Fitting a small helical binder to an Lrp/AsnC family regulator

A phenylalanine stands out from a helix of the target, an Lrp/AsnC family transcriptional regulator from Halobacteria. Leucines and charged side chains surround it, and strands lie alongside. The starting design is a 74-residue minibinder that lays its second helix across this surface, with its first helix nearby. All structures and binding effects here are inferred by computation, and none has been observed.

Target sequence: MAVFEVDPVDFGILFLLQHNARDVTTKEMGEQVGVASSTVATRIRNLETNGVIRGYVPTIDYEKVGFDHVYLVIGTGPERHETRNSFFEEILDIDGVVSLRELAADEENFSIELVGRTREQLFERLEELNERGLKVTRIEMIKREHHQPFNHFGQHLVRDD

Starting binder: SDEEELERVLRREKRRYRRKLRKLKRKVRRLERRRRRDGDEELDELIDDVYDEMIELFLRYQARVYDYEKRARQ

In silico complex, binder last:
Amino acid sequence: MAVFEVDPVDFGILFLLQHNARDVTTKEMGEQVGVASSTVATRIRNLETNGVIRGYVPTIDYEKVGFDHVYLVIGTGPERHETRNSFFEEILDIDGVVSLRELAADEENFSIELVGRTREQLFERLEELNERGLKVTRIEMIKREHHQPFNHFGQHLVRDD
Amino acid sequence: SDEEELERVLRREKRRYRRKLRKLKRKVRRLERRRRRDGDEELDELIDDVYDEMIELFLRYQARVYDYEKRARQ
């Protein structure tokens, strides 16, 4: 039984998708990676069905659409297992929560990105987080975020010509 | 018992937190009424300052609760 493995062609495709998933074509990727466009299409489907590609979402400058209060919220969640699934669902159901990370730590083991418009909303969301079992211990306003694709996938497999 | 003592301490800390929070909420409400009446943008800063105090109060309360619960587990 074959085990799904990622190879240099797959790495080149991931690199290209991270730069422009919306407009890049399988033909363009095939030319840059050195395979047929049909091979690219099959590889993308396989990456998706095996969970390597988890989805496609736009990155949003929230300030430009009126949400200039972006916070990193850190806290300690409930003890393990019996309540964790409902905890994740309850936290993600709070308005303005756009990400939830469980960290490998005993304390301060959850990180939340929270988007809002006012300090009042932030306070209300902190109370909601606490009610659902997150013991918030640290809050930082995210002033600026810079993002770039992971650049060690296989850019040596992508030609600039 | 240790669990009963913990519950008693946590109720006391919650009452103290609620009392202080009510004072700050009244201050915010007063400032918001003045802002609506006068349209003064400097009041927006004062209102934000009070919410920052409320957030700091919340964080201190959470830290105390965490410390009490951690000590009770030891």

Each trial mutates the best binder so far, called the reference, and is compared with it. Residues numbered above 74 always belong to the target.

Binder Glu32, on the first helix, sits close to the like-charged target Glu120. What happens if it goes from Glu32 to Leu?

Prediction: The mutation is expected to hurt. Leucine makes no steady contact with the target. The charge clash is gone, so the contacts do not explain the loss.

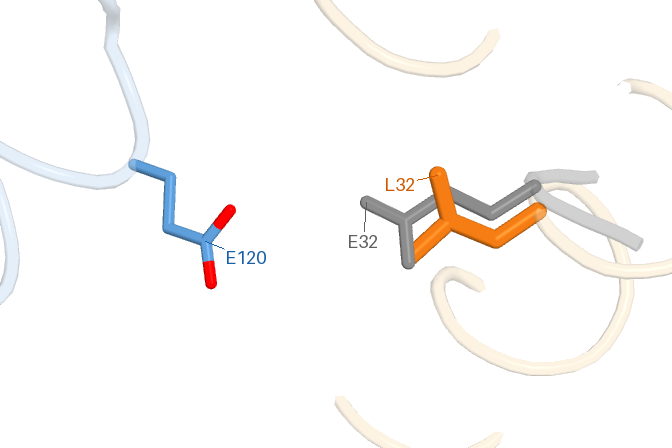
Glu32 to Leu near Glu120, with the old side chain gray, the new one orange and the target blue. These views use one predicted model apiece and draw its polar contacts as dashes; only those that persist from model to model count as bonds in the text.

What about Glu32 to Arg, which reverses the charge facing Glu120?

Prediction: This is expected to help, and it becomes the reference. Arg32 forms a salt bridge with Glu120, and binder Tyr51 gains a hydrogen bond to the same glutamate, though Leu59 loses touch with Thr137. Turning repulsion into attraction is the likely benefit.

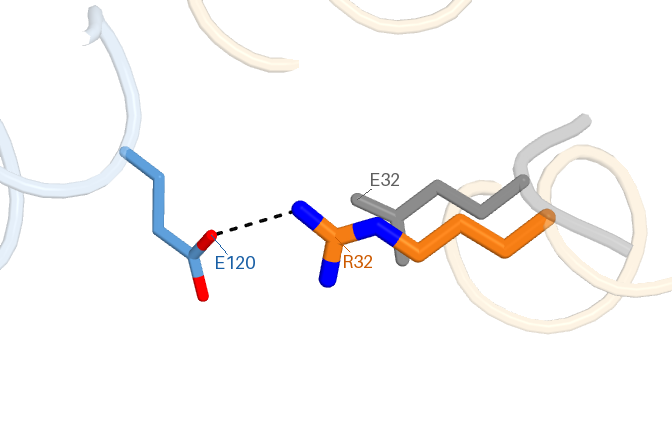
Glu32 to Arg beside target Glu120.

Leu59, on the binder's second helix, rests against the target's strand residues Val136 and Ile139. How does Leu59 to Gly fare?

Prediction: It is expected to hurt. Glycine only grazes Ile139, and binder Ile55 shifts toward that residue and away from Leu122. Glycine probably leaves a hydrophobic patch poorly covered, and it also tends to loosen helices.

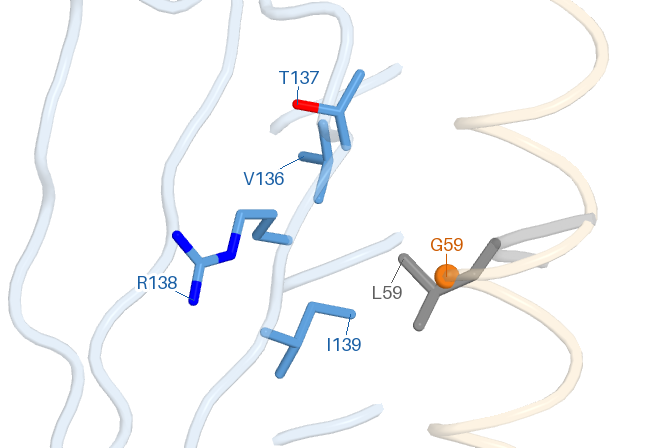
Leu59 to Gly, with target Val136, Thr137, Arg138 and Ile139.

Next door, binder Phe58 lies against Leu126, Asn130 and Val136, spanning the target's helix and strand. What does Phe58 to Ser do?

Prediction: Expect it to hurt badly. The binder no longer has a reliably predicted placement. A small polar side chain presumably cannot replace the broad nonpolar surface of the ring.

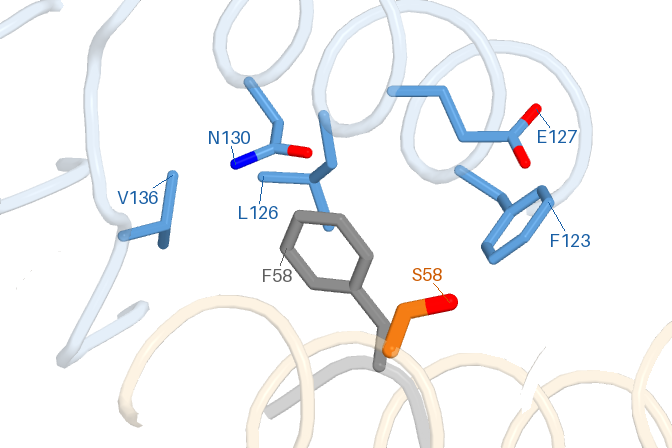
Phe58 to Ser, laid onto the earlier design's pose, with target Phe123, Leu126, Glu127, Asn130 and Val136.

On the second helix, Tyr51 presses against Arg119 and Glu120 and hydrogen bonds to the latter, while Tyr66 touches and hydrogen bonds to Glu107 in a target loop. What follows from Tyr51 to Phe together with Tyr66 to Phe?

Prediction: Little change is expected, and the reference stays. Both rings keep their packing while losing their hydrogen bonds, which suggests that the hydroxyls add little.

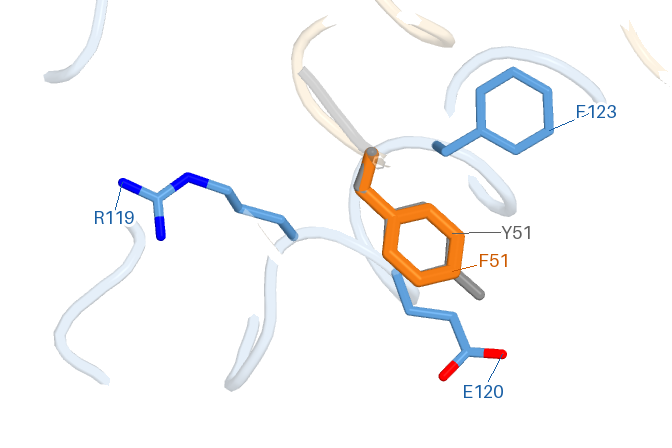
Tyr51 to Phe, with target Arg119, Glu120 and Phe123.

Asp48, early in the binder's second helix, sits against Arg119 and forms a salt bridge with it. How does the design respond to Asp48 to Tyr?

Prediction: The mutation is expected to hurt a great deal. Tyrosine still touches Arg119, but the salt bridge is gone. Contact alone seems a poor substitute for a complementary charge.

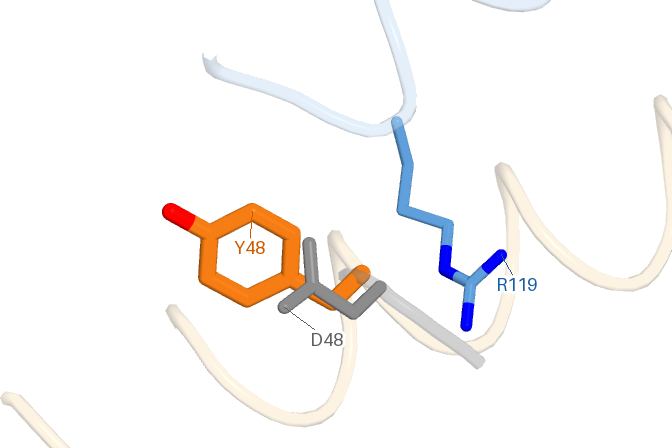
Asp48 to Tyr beside target Arg119.

Further along that helix, Val65 just brushes Lys135. What if Val65 to Ala is paired with Tyr51 to Phe, at the ring facing Arg119 and Glu120?

Prediction: The pair is expected to make little difference and is not kept. Phe51 again packs without the hydrogen bond, Ala65 has no lasting target contact, and binder Gln62 gains a hydrogen bond to the Val136 backbone. Position 65 appears peripheral.

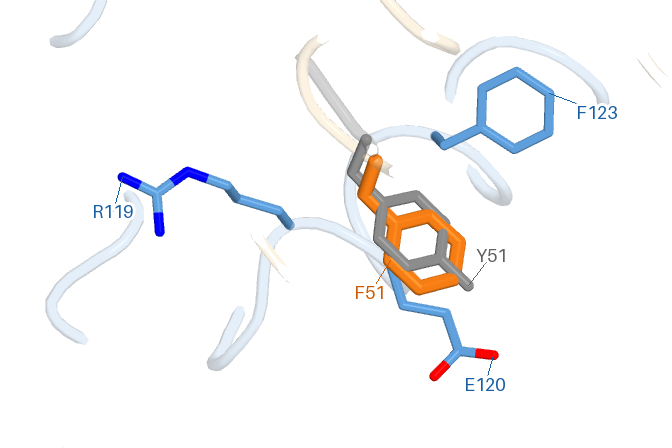
Tyr51 to Phe, with target Arg119, Glu120 and Phe123.

Met54, midway along the second helix, leans on the target's prominent phenylalanine, Phe123. What comes of Met54 to Ser?

Prediction: It is expected to hurt severely, leaving no trustworthy model of the complex. A hydroxyl may be unwelcome against the aromatic ring, and serine supports a helix less well than methionine.

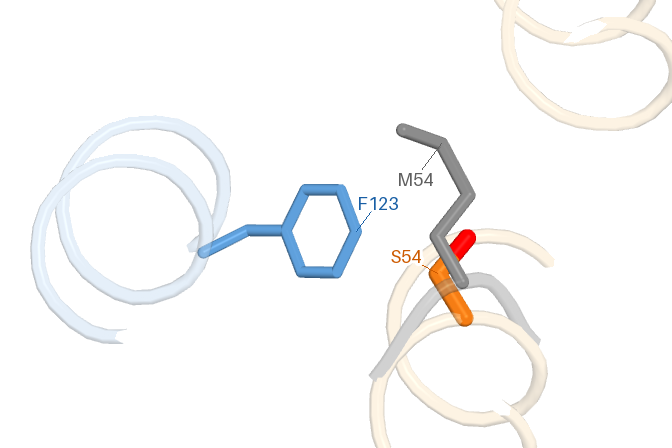
Met54 to Ser beside target Phe123.

Back on the first helix, Arg32 holds its salt bridge with Glu120. What is the effect of Arg32 to Tyr?

Prediction: This is expected to hurt substantially. Tyrosine does hydrogen bond to Glu120, but a neutral donor apparently falls well short of a positive charge here.

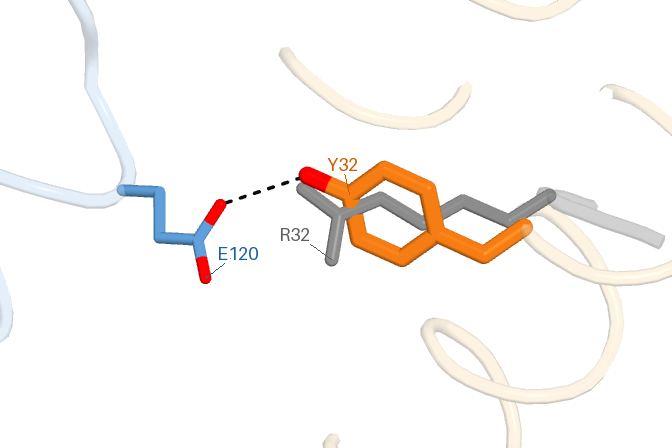
Arg32 to Tyr beside target Glu120.

Asparagine has nearly the shape of aspartate, without the charge. How does Asp48 to Asn play out at the salt bridge with Arg119?

Prediction: It is expected to hurt, though less than tyrosine. Asn48 stays against Arg119 without the bridge. Since the size hardly changes, the missing charge is the likeliest cause.

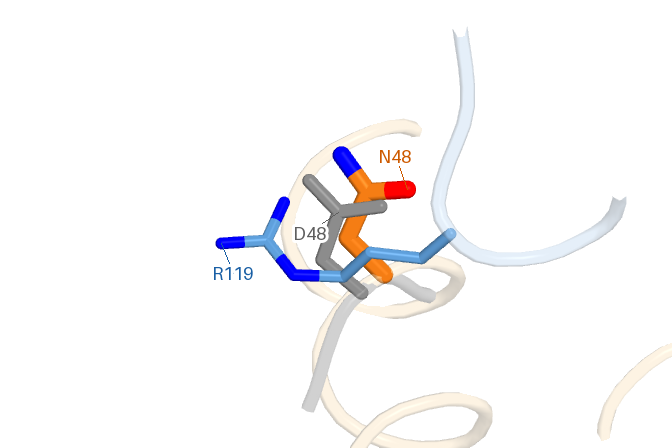
Asp48 to Asn beside target Arg119.

Tyr51 covers Arg119 and Glu120, with its hydroxyl bonded to the glutamate. What does Tyr51 to His bring?

Prediction: Expect this to hurt sharply, with the binder's position becoming uncertain. Phenylalanine was tolerated, so the lost hydroxyl is an unlikely explanation. Histidine's ring is probably too small or too polar.

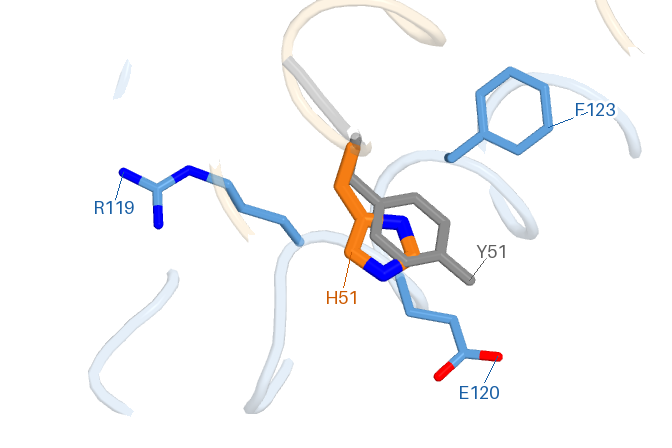
Tyr51 to His, laid onto the earlier design's pose, with target Arg119, Glu120 and Phe123.

Met54 rests on Phe123, and Tyr66 packs and hydrogen bonds with Glu107. What happens with Met54 to Ala plus Tyr66 to Gln?

Prediction: Together they are expected to help, and both enter the reference. Ala54 still touches Phe123. Gln66 leaves Glu107 to lie against Lys135 and hydrogen bond to the Val136 backbone, which binder Gln62 now bonds to as well. On the first helix, Tyr17 gains a hydrogen bond and Arg18 a salt bridge, both with Glu127.

The smaller side chains may let the binder settle closer, but neither mutation is tested alone, so the credit cannot be divided. Alanine's showing does suggest that serine's trouble at position 54 lies in polarity or helix preference more than size.

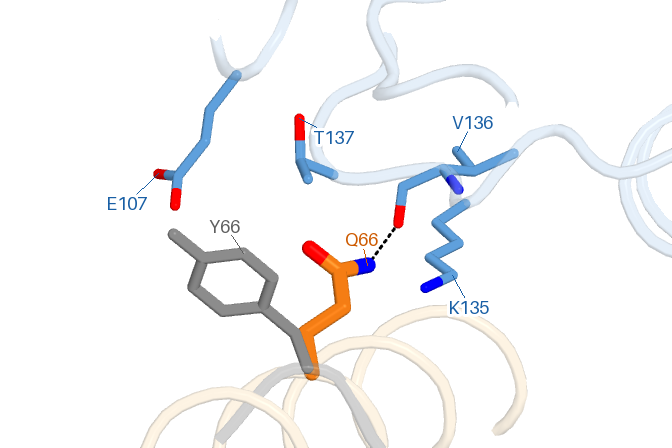
Tyr66 to Gln, with target Glu107, Lys135, Val136 and Thr137.

Ala54 now meets Phe123, and Arg73, at the tip of the second helix, forms a salt bridge with Glu79 in a target loop. What about Ala54 to Pro with Arg73 to Glu?

Prediction: The combination is expected to hurt heavily, and no dependable binding arrangement emerges. Proline can kink a helix, and Glu73 would face a like charge. Either or both could be responsible.

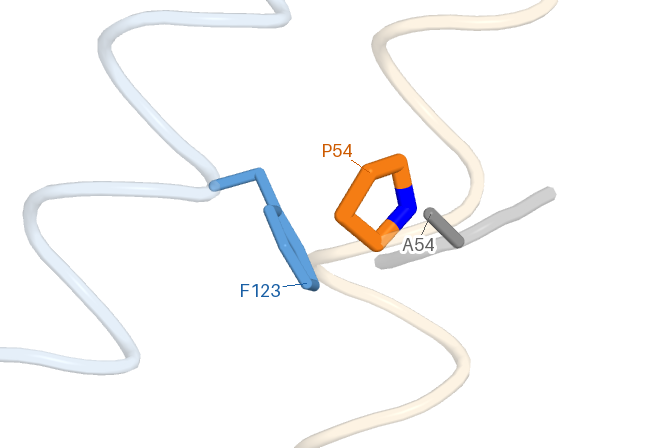
Ala54 to Pro, laid onto the earlier design's pose, beside target Phe123.

Asp48 pairs with Arg119, while binder Gln62 hydrogen bonds to Asn130 and the Val136 backbone. How do Asp48 to Glu and Gln62 to Met fare together?

Prediction: The expected effect is about neutral, so the reference stands. Glu48 keeps the salt bridge, adds backbone hydrogen bonding with Arg119 and touches Thr118, but comes near the like-charged Glu120. Met62 packs against Asn130, Lys135 and Val136. Gains and losses may roughly cancel.

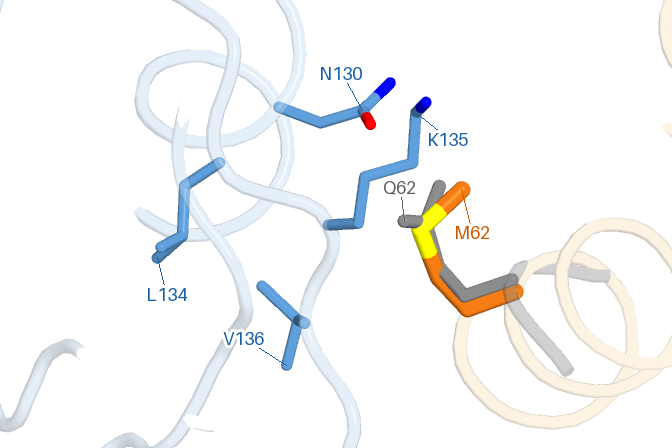
Gln62 to Met, with target Asn130, Leu134, Lys135 and Val136.

What does Gln62 to Met do alone, in place of the hydrogen bonds to Asn130 and Val136?

Prediction: Again it is expected neither to help nor to hurt, and it is not kept. Methionine makes the same packing contacts, while binder Arg18 loses its bridge to Glu127. Packing seems able to stand in for hydrogen bonding here. By comparison, Glu48 in the previous trial also looks roughly neutral.

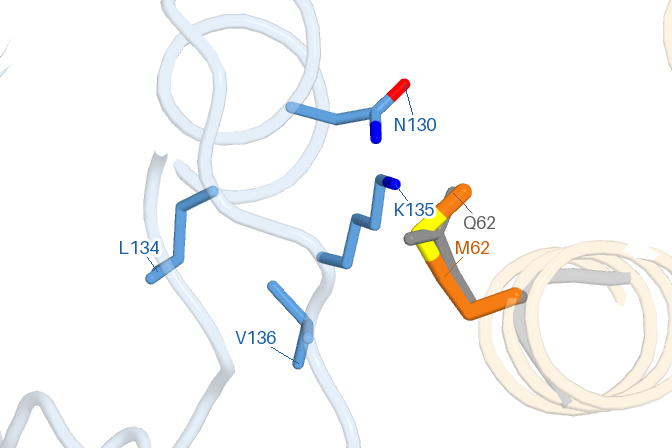
Gln62 to Met, with target Asn130, Leu134, Lys135 and Val136.

And Gln62 to Lys, at the same spot between Asn130 and Val136?

Prediction: This one is expected to hurt greatly. Lysine bonds to Asn130 but not to the Val136 backbone, and binder Tyr17, Arg18 and Phe58 all lose contact with Glu127. Methionine also lacks the backbone bond, so the likelier problem is a positive charge near Lys135 with no compensating packing.

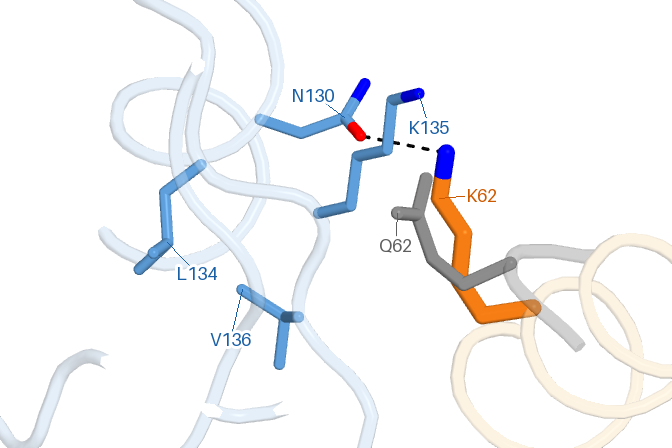
Gln62 to Lys, with target Asn130, Leu134, Lys135 and Val136.

On the first helix, Tyr17 hydrogen bonds to Glu127 and Arg32 pairs with Glu120. What results from Tyr17 to Gln with Arg32 to Glu?

Prediction: They are expected to hurt by a wide margin. Gln17 has no stable target contact, and Glu32 restores the clash with Glu120. Binder Arg18 lets go of Glu127, and Phe58 and Gln62 lose Val136, although Leu59 gains contact with the strand. The earlier comparison of Glu and Arg implicates position 32, while the share due to Gln17 is unknown.

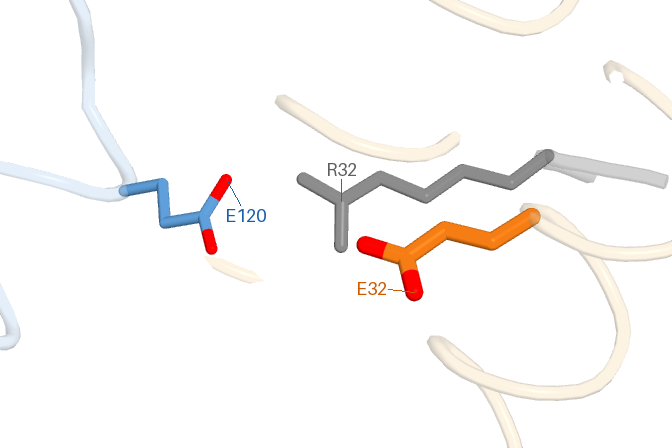
Arg32 to Glu beside target Glu120.

The best design overall carries Glu32 to Arg, Met54 to Ala and Tyr66 to Gln. It is predicted to bind far better than the start, with a confidently modelled interface.

Final binder: SDEEELERVLRREKRRYRRKLRKLKRKVRRLRRRRRRDGDEELDELIDDVYDEAIELFLRYQARVQDYEKRARQ

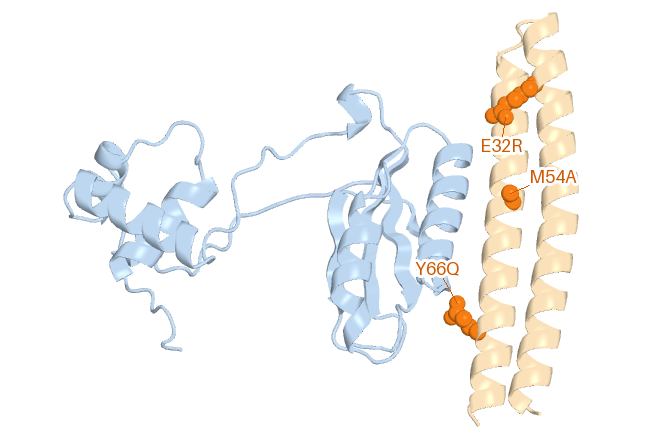
The final complex, with the target pale blue, the binder pale orange and the side chains that differ from the start as orange spheres.

The predictions favor a nonpolar core on the binder's second helix: Phe58 across Leu126 and Val136, Leu59 against Ile139, and Ile55, never mutated here, over Leu122, Phe123 and Leu126. Position 51 suits tyrosine or phenylalanine. Position 54, facing Phe123, suits a nonpolar helix former such as alanine or methionine.

Around that core, they favor matched charges, above all arginine at 32 for Glu120 and an acid at 48 for Arg119, which binder Asp52 also engages. In the best model, Tyr17 and Arg18 hold Glu127, Glu69 pairs with Lys135, and Arg73 with Glu79. Along the target's strand, uncharged side chains do well: glutamine or methionine at 62, and glutamine at 66 in company with Ala54.

The predictions argue against giving up the charges at 32 and 48, and against histidine at 51, serine at 54 or 58, glycine at 59 and lysine at 62. Proline at 54 and glutamate at 73 are also suspect, though they are only tested together.